# Shaping a minibinder against a STAS domain

The target, a STAS domain-containing protein from Oceanospirillales: MNTVEVTAPGKIALKGAVDVDTAAELEVAGMALIDSQVSPLWEVDLSAVTRADSAALALLLSWMRDAGNKQIGLTFTGFPDELMALAGVCGVDSLLPMA

The starting binder, 79 residues long: GEEEQKELIEIALPLLKRIPELLGVSYKKEKKMLKRHEKMLKKQSVEALKEIVEDQVDLIAALERINKITGRKPKRTNN

Modelled complex:
């Protein structure tokens, strides 16, 4: 069970567990939310993510790429320790913008 | 053993380069980052290295699937 939603102007929250089958839907949904408001910077709140896996990382990296292609900055907050550890072992922690 | 550890590291390092290719980005200071990551891998047990490789493969597969479903493709490297 998972969702992405606007929680405040310029802020979205990712909630629940991301798997490989839903990551693409969440990628599209998150970008649609970011496109729904004119803001050069968005905060992505991860504090409600319940499972740390590679699909979640792929989603975050893909959002960062797509937002960056639109000259929109993303920052991540509430990054779970387990997901950060996964990013580190996969060598992608340096690609992720942290707040 | 030590030989299996070396084999797993030799698998893991090329996978590390695959990830930014799928995203169309580059690591900042790539040579330094790769050297740092290799040092970290050399400290891991064979069991941990197996898990790391599995996580890398899963990440790559997830990125490929997102690219396929969303119609986004990595940039081609042309001269």
């Amino acid at each position: 069970m998972n969702t992405v939603e606007v929680t405040a102007p310029g802020k979205i929250a990712l909630k629940g567990a991301v798997d490989v089958d839903t990551a693409a839907e969440l990628e599209v949904a998150g970008m649609a939310l970011i496109d729904s408001q004119v803001s050069p910077l968005w905060e992505v709140d991860l504090s409600a993510v319940t499972r740390a896996d590679s699909a979640a990382l792929a989603l975050l990296l893909s959002w960062m790429r797509d937002a960056g292609n639109k000259q929109i900055g993303l920052t991540f907050t509430g990054f779970p320790d387990e997901l950060m550890a996964l990013a580190g072992v996969c060598g992608v922690d340096s690609l992720l913008p942290m707040a | 053993g030590e030989e299996e550890q070396k084999e797993l590291i030799e698998i893991a390092l090329p996978l590390l380069k695959r990830i930014p290719e799928l995203l169309g980005v580059s690591y900042k200071k790539e040579k330094k980052m790769l050297k740092r990551h290799e040092k970290m891998l050399k400290k891991q047990s064979v069991e941990a290295l197996k898990e790391i490789v599995e996580d890398q493969v899963d990440l790559i597969a997830a990125l490929e699937r997102i690219n396929k479903i969303t119609g986004r493709k990595p940039k081609r490297t042309n001269n």

The site was largely helical. Binder helix 3 crossed a hydrophobic patch formed by target L57, A58, L61 and C90, then ran toward a polar rim carrying D21, E27, R65 and D66. Helices 1 and 2 met the target stretch from V89 to L95. All structures and outcomes here were computed by a prediction model, not measured.

## The hydrophobic edge and the polar rim

The first variant was I19W/I69M. Binder I19 rested on target V92, and I69 on target A24. The predicted binding outlook was neutral. Tryptophan spread over target G91, V92 and L95 and hydrogen-bonded to the C90 backbone, while methionine stayed on A24. Binder L16 and Y27 lost their contacts, possibly offsetting any gain. The starting design remained the parent sequence.

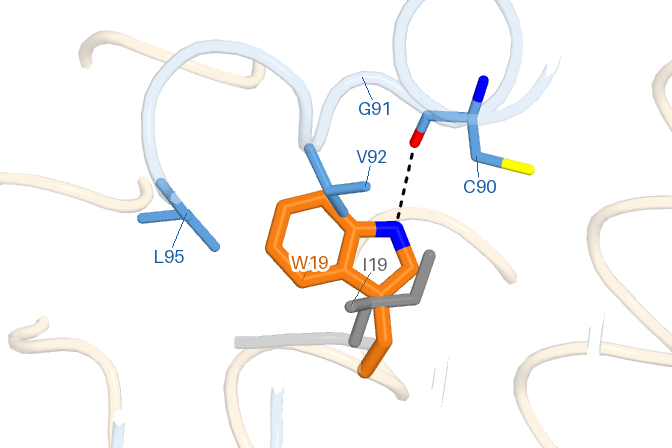
I19W beside target C90, G91, V92 and L95, with the old side chain gray, the new one orange and target residues blue. Only one of the repeated predictions is pictured each time, with dashes for its possible hydrogen bonds; some don't hold up in repeat predictions, and the text doesn't count them.

I66R replaced an isoleucine nestled among target A23, A24, E27, A58 and S62. With it applied, predicted binding was reduced, and the parent stood. Arginine formed salt bridges to target E27 and D66, but left the alanines and approached the like-charged target R65. The new ion pairs apparently could not repay the lost nonpolar packing.

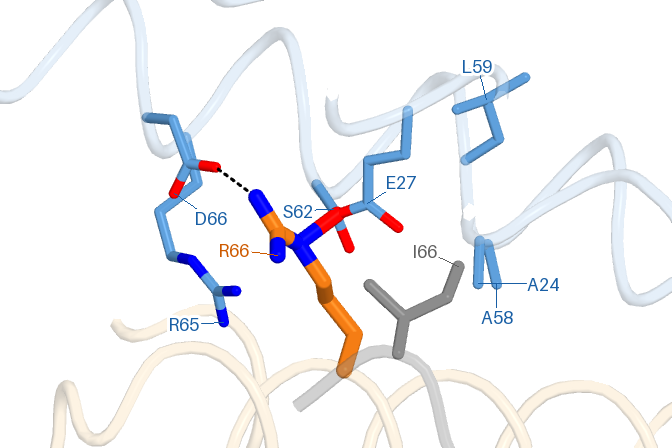
I66R among target A24, E27, A58, S62, R65 and D66.

L16I altered a helix 1 leucine lying against target G91. The modelled complex formed about as readily, so the parent was kept. Isoleucine only grazed target C90 and G91, suggesting that the leucine's packing had contributed little.

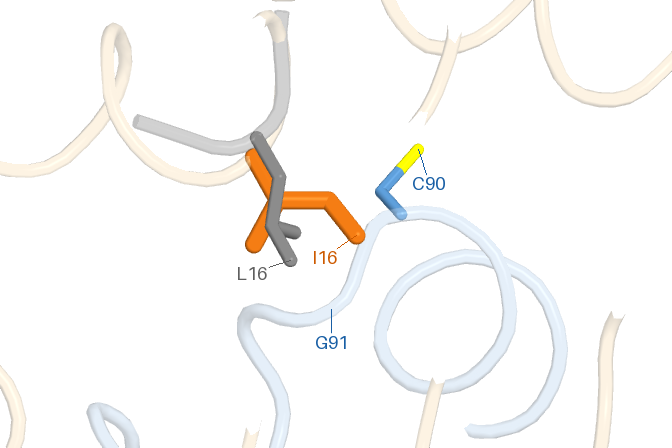
L16I near target C90 and G91.

In Y27M/R65Q, binder Y27 had leaned on target L95, while binder R65 had touched target V20 and paired with D21. The replacements left predicted binding essentially as it was and were not retained. Neither new side chain held a steady contact. Binder V25 and M33 took over at target L95, and binder R36 paired with target D93, perhaps compensating.

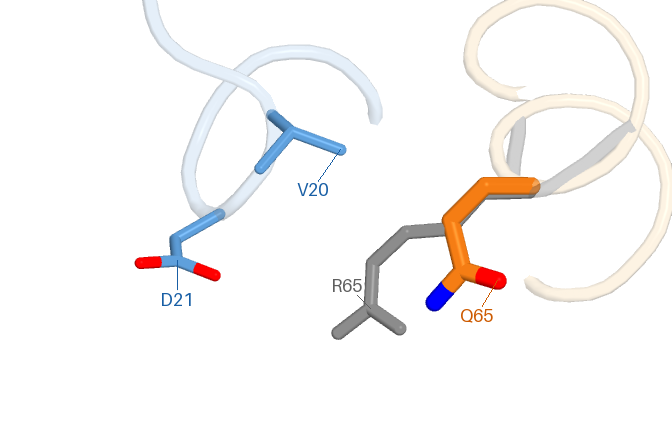
R65Q near target V20 and D21.

## Along helix 3 and the following loop

D55P/R65M changed the same arginine along with binder D55, which lay on target L86 and made a backbone hydrogen bond to S54. Predicted binding strength persisted, and the parent was unchanged. Proline kept both interactions and added target V89, while methionine retained V20 without the salt bridge. Proline often disrupts helices, but this position seemed to accommodate it.

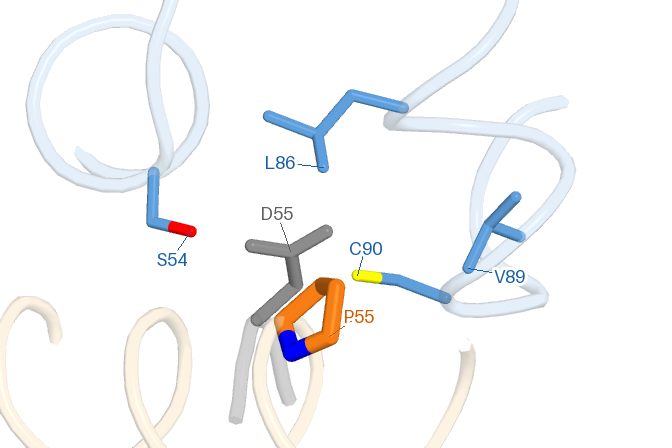
D55P with target S54, L86, V89 and C90.

R72M replaced a loop arginine that formed salt bridges with target E27 and D66 while sitting against target R65. The computed outlook was neutral, and the parent stayed. Methionine merely brushed target R65. Attraction and repulsion had disappeared together, and may have roughly cancelled.

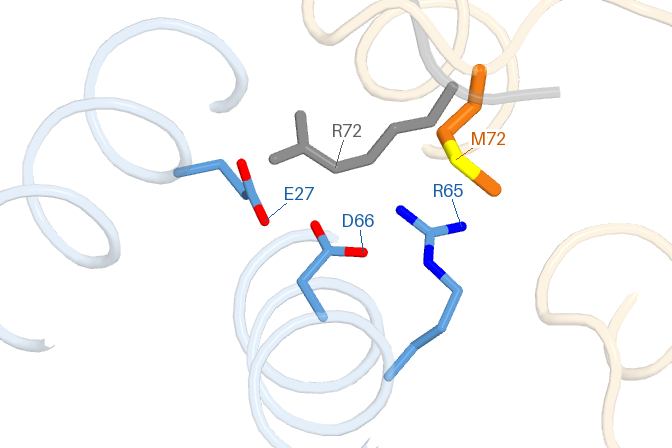
R72M near target E27, R65 and D66.

D58S concerned a helix 3 aspartate that scarcely reached target S54. With serine in place, predicted binding was maintained, leaving the parent as it was. The contact remained just as faint, as might be expected of a peripheral position.

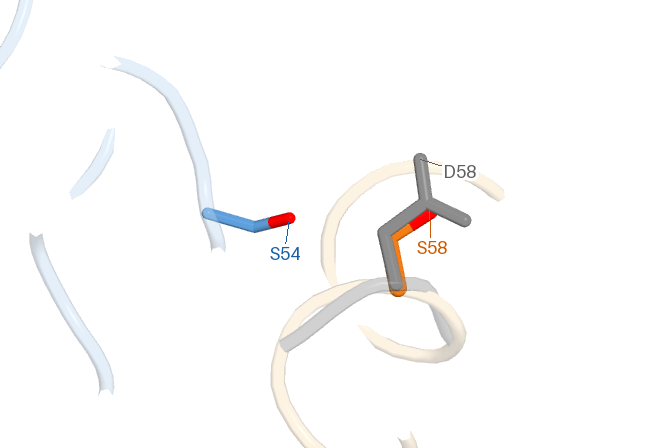
D58S beside target S54.

## Contacts around target C90 and the rim

L16D put a charge in place of the binder leucine on target G91. Upon this replacement, the complex was predicted to form more readily, and the variant became the parent sequence. Aspartate itself hardly met target C90. Binder V25 and M33 replaced Y27 on target L95, binder R36 paired with target D93, and binder I19 left target V92. The benefit may have been indirect, but the contacts do not settle it, since Y27M/R65Q produced similar ones without a gain.

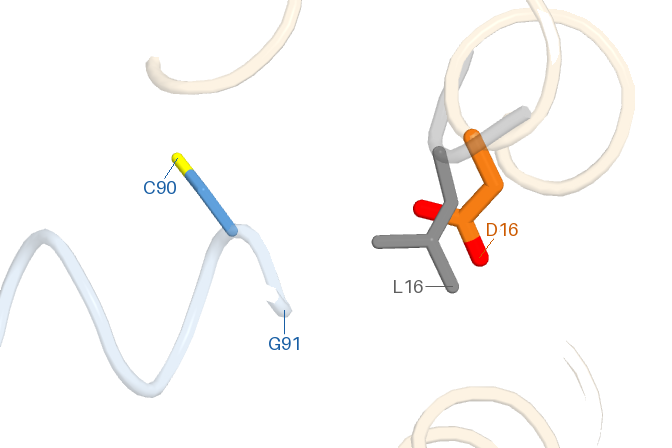
L16D near target C90 and G91.

Q56N/R72E came next. In the new parent, binder Q56 skimmed target C90, and R72 still paired with target E27 and D66. The replacements weakened predicted binding and were dropped. Asparagine settled against C90, while glutamate lay on target R65 but close to the acidic D66. Trading salt bridges for repulsion is a plausible cause, although Q56N may have shared the blame.

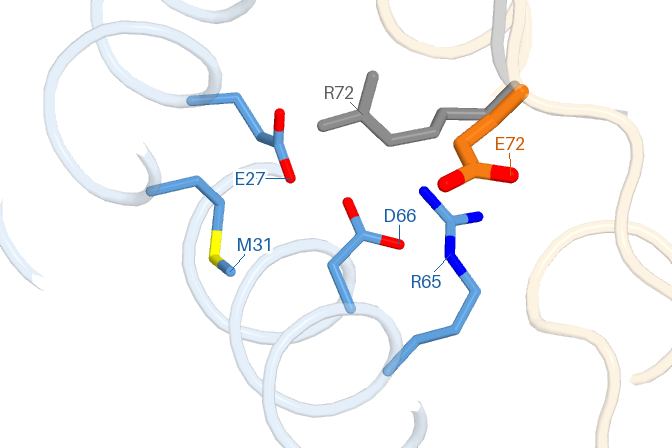
R72E among target E27, M31, R65 and D66.

R65Y replaced the binder arginine that now lay on target V20, hydrogen-bonded to its backbone and paired with D21. Modelled binding strength held, as did the parent. Tyrosine kept only the packing on V20, so those polar links appeared dispensable.

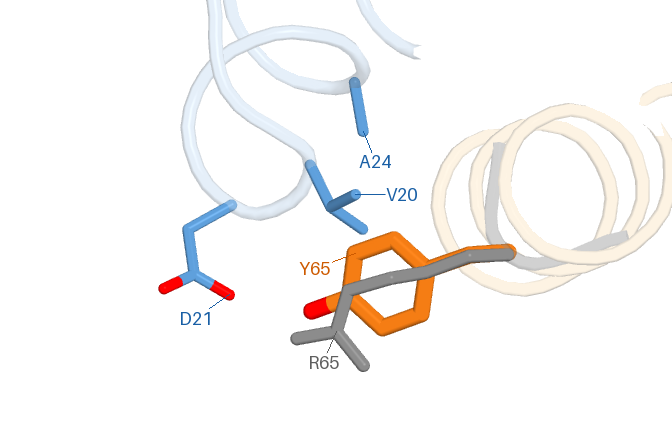
R65Y with target V20, D21 and A24.

## The central patch and its flanks

L23F/L63K changed two binder leucines, L23 on target L61 and L63 on target A58. The predicted outlook was strongly negative, and the variant was set aside. Phenylalanine reached both A58 and L61, lysine left A58 to hydrogen-bond with target S62, and binder L59 lost hold of L61. Crowding by the ring or a charge beside the hydrophobic patch could each have been responsible.

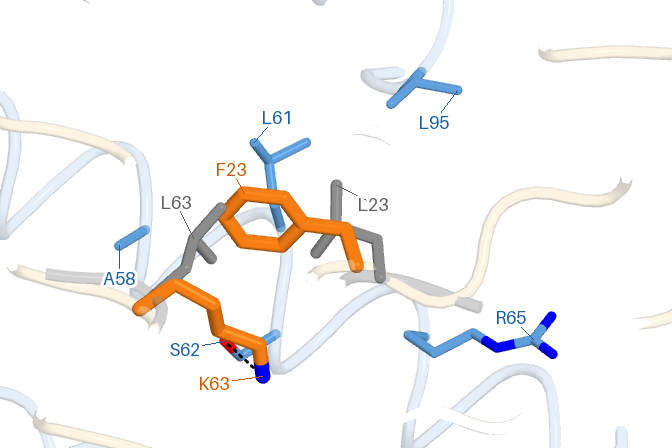
L23F/L63K around target A58, L61, S62, R65 and L95.

R65A cut back the binder arginine spanning target V20 and D21 to a methyl group. With alanine there, predicted binding was preserved, and the parent stood. Only a glancing contact with V20 survived, suggesting that even side-chain bulk mattered little here.

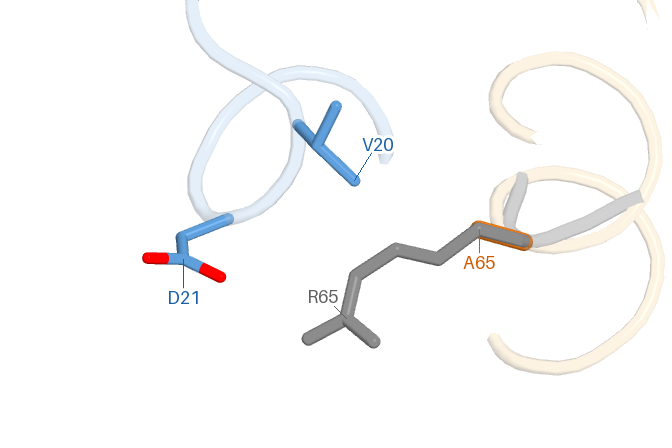
R65A near target V20 and D21.

R65S exchanged that same arginine, with its links to target V20 and D21, for a small polar residue. The modelled complex formed about as readily, and the parent was again kept. Serine only brushed V20. Ion pairs at an interface's edge compete with water, which may explain why this one was so easily spared.

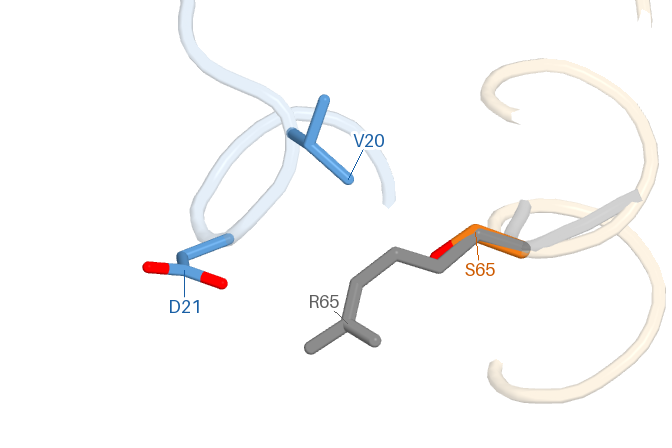
R65S near target V20 and D21.

L59P replaced the helix 3 leucine seated among target L57, A58, L61 and C90. It weakened predicted binding severely and was discarded. The model could not place this binder with confidence, so no new contacts could be read. Proline probably both emptied the patch and distorted the helix.

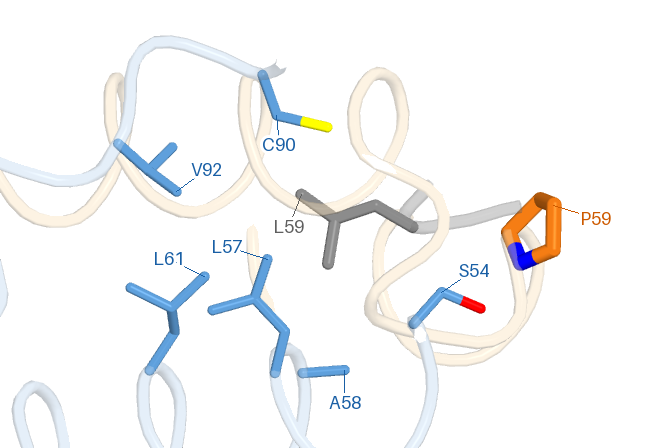
L59P, with the variant overlaid on the parent's pose, among target S54, L57, A58, L61, C90 and V92.

K29R/L59I paired a replacement of that leucine with one at binder K29, which touched target L95 from helix 2. Predicted binding strength shrank sharply, and the parent remained. Arginine made no lasting contact. Isoleucine touched target S54, L57 and C90 but missed A58 and L61. Branching close to the backbone likely denied it leucine's reach, though K29R may also have contributed.

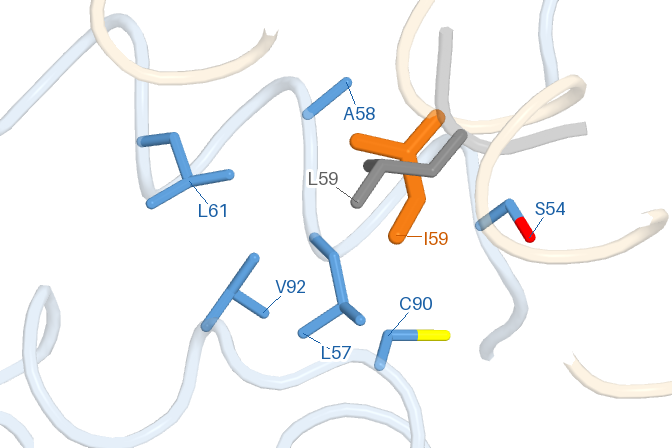
L59I among target S54, L57, A58, L61, C90 and V92.

P20L/R72M combined a helix 1 proline that had no stable target contact with the loop arginine paired to target E27 and D66. The predicted outlook was positive, and this variant became the parent. Leucine lightly touched target V92 and L95, methionine lay against target R65, and binder I66 regained target A24. Removing the proline may have steadied helix 1, and methionine avoided the like-charge repulsion. R72M alone had been neutral, but in a different parent, so neither replacement can take sole credit.

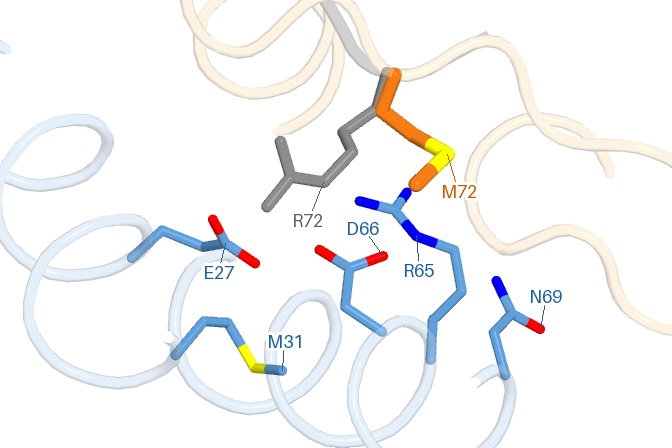
R72M with target E27, M31, R65, D66 and N69.

## The resulting complex

The best design carried L16D/P20L/R72M, had a confidently modelled interface and was predicted to bind far better than the start.

Its sequence: GEEEQKELIEIALPLDKRILELLGVSYKKEKKMLKRHEKMLKKQSVEALKEIVEDQVDLIAALERINKITGMKPKRTNN

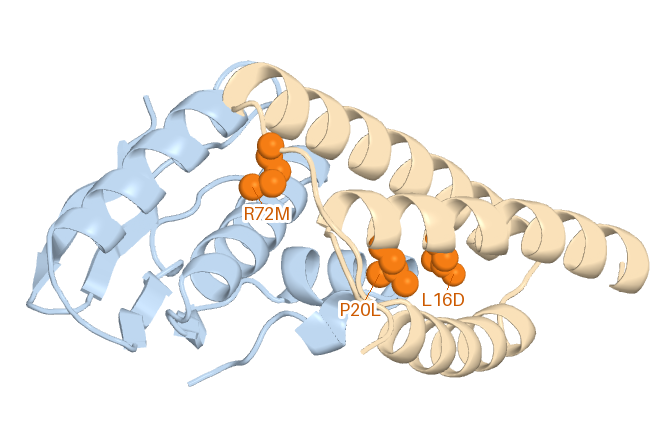
The whole final complex, with the target pale blue, the binder pale orange and the side chains that differ from the start as orange spheres.

## What this target wants

The predictions favored a well-fitted aliphatic core: leucine at binder 59 against target L57, A58, L61 and C90, and isoleucine at binder 66 against target A23, A24 and A58. They also favored keeping binder L23 and L63, although these were only changed together. Binder H37, M40 and I52 gathered around target V89, and binder N67 hydrogen-bonded to target R65, but none was varied.

At the margins, the predictions favored aspartate at binder 16, and leucine at 20 together with methionine at 72. Binder 65 accepted large, small, polar and nonpolar side chains alike. They argued against proline at 59 and arginine at 66, and, from paired replacements, cast doubt on isoleucine at 59, phenylalanine at 23, lysine at 63 and glutamate at 72. Throughout, preserving the hydrophobic fit counted for more in the models than salt bridges at the rim.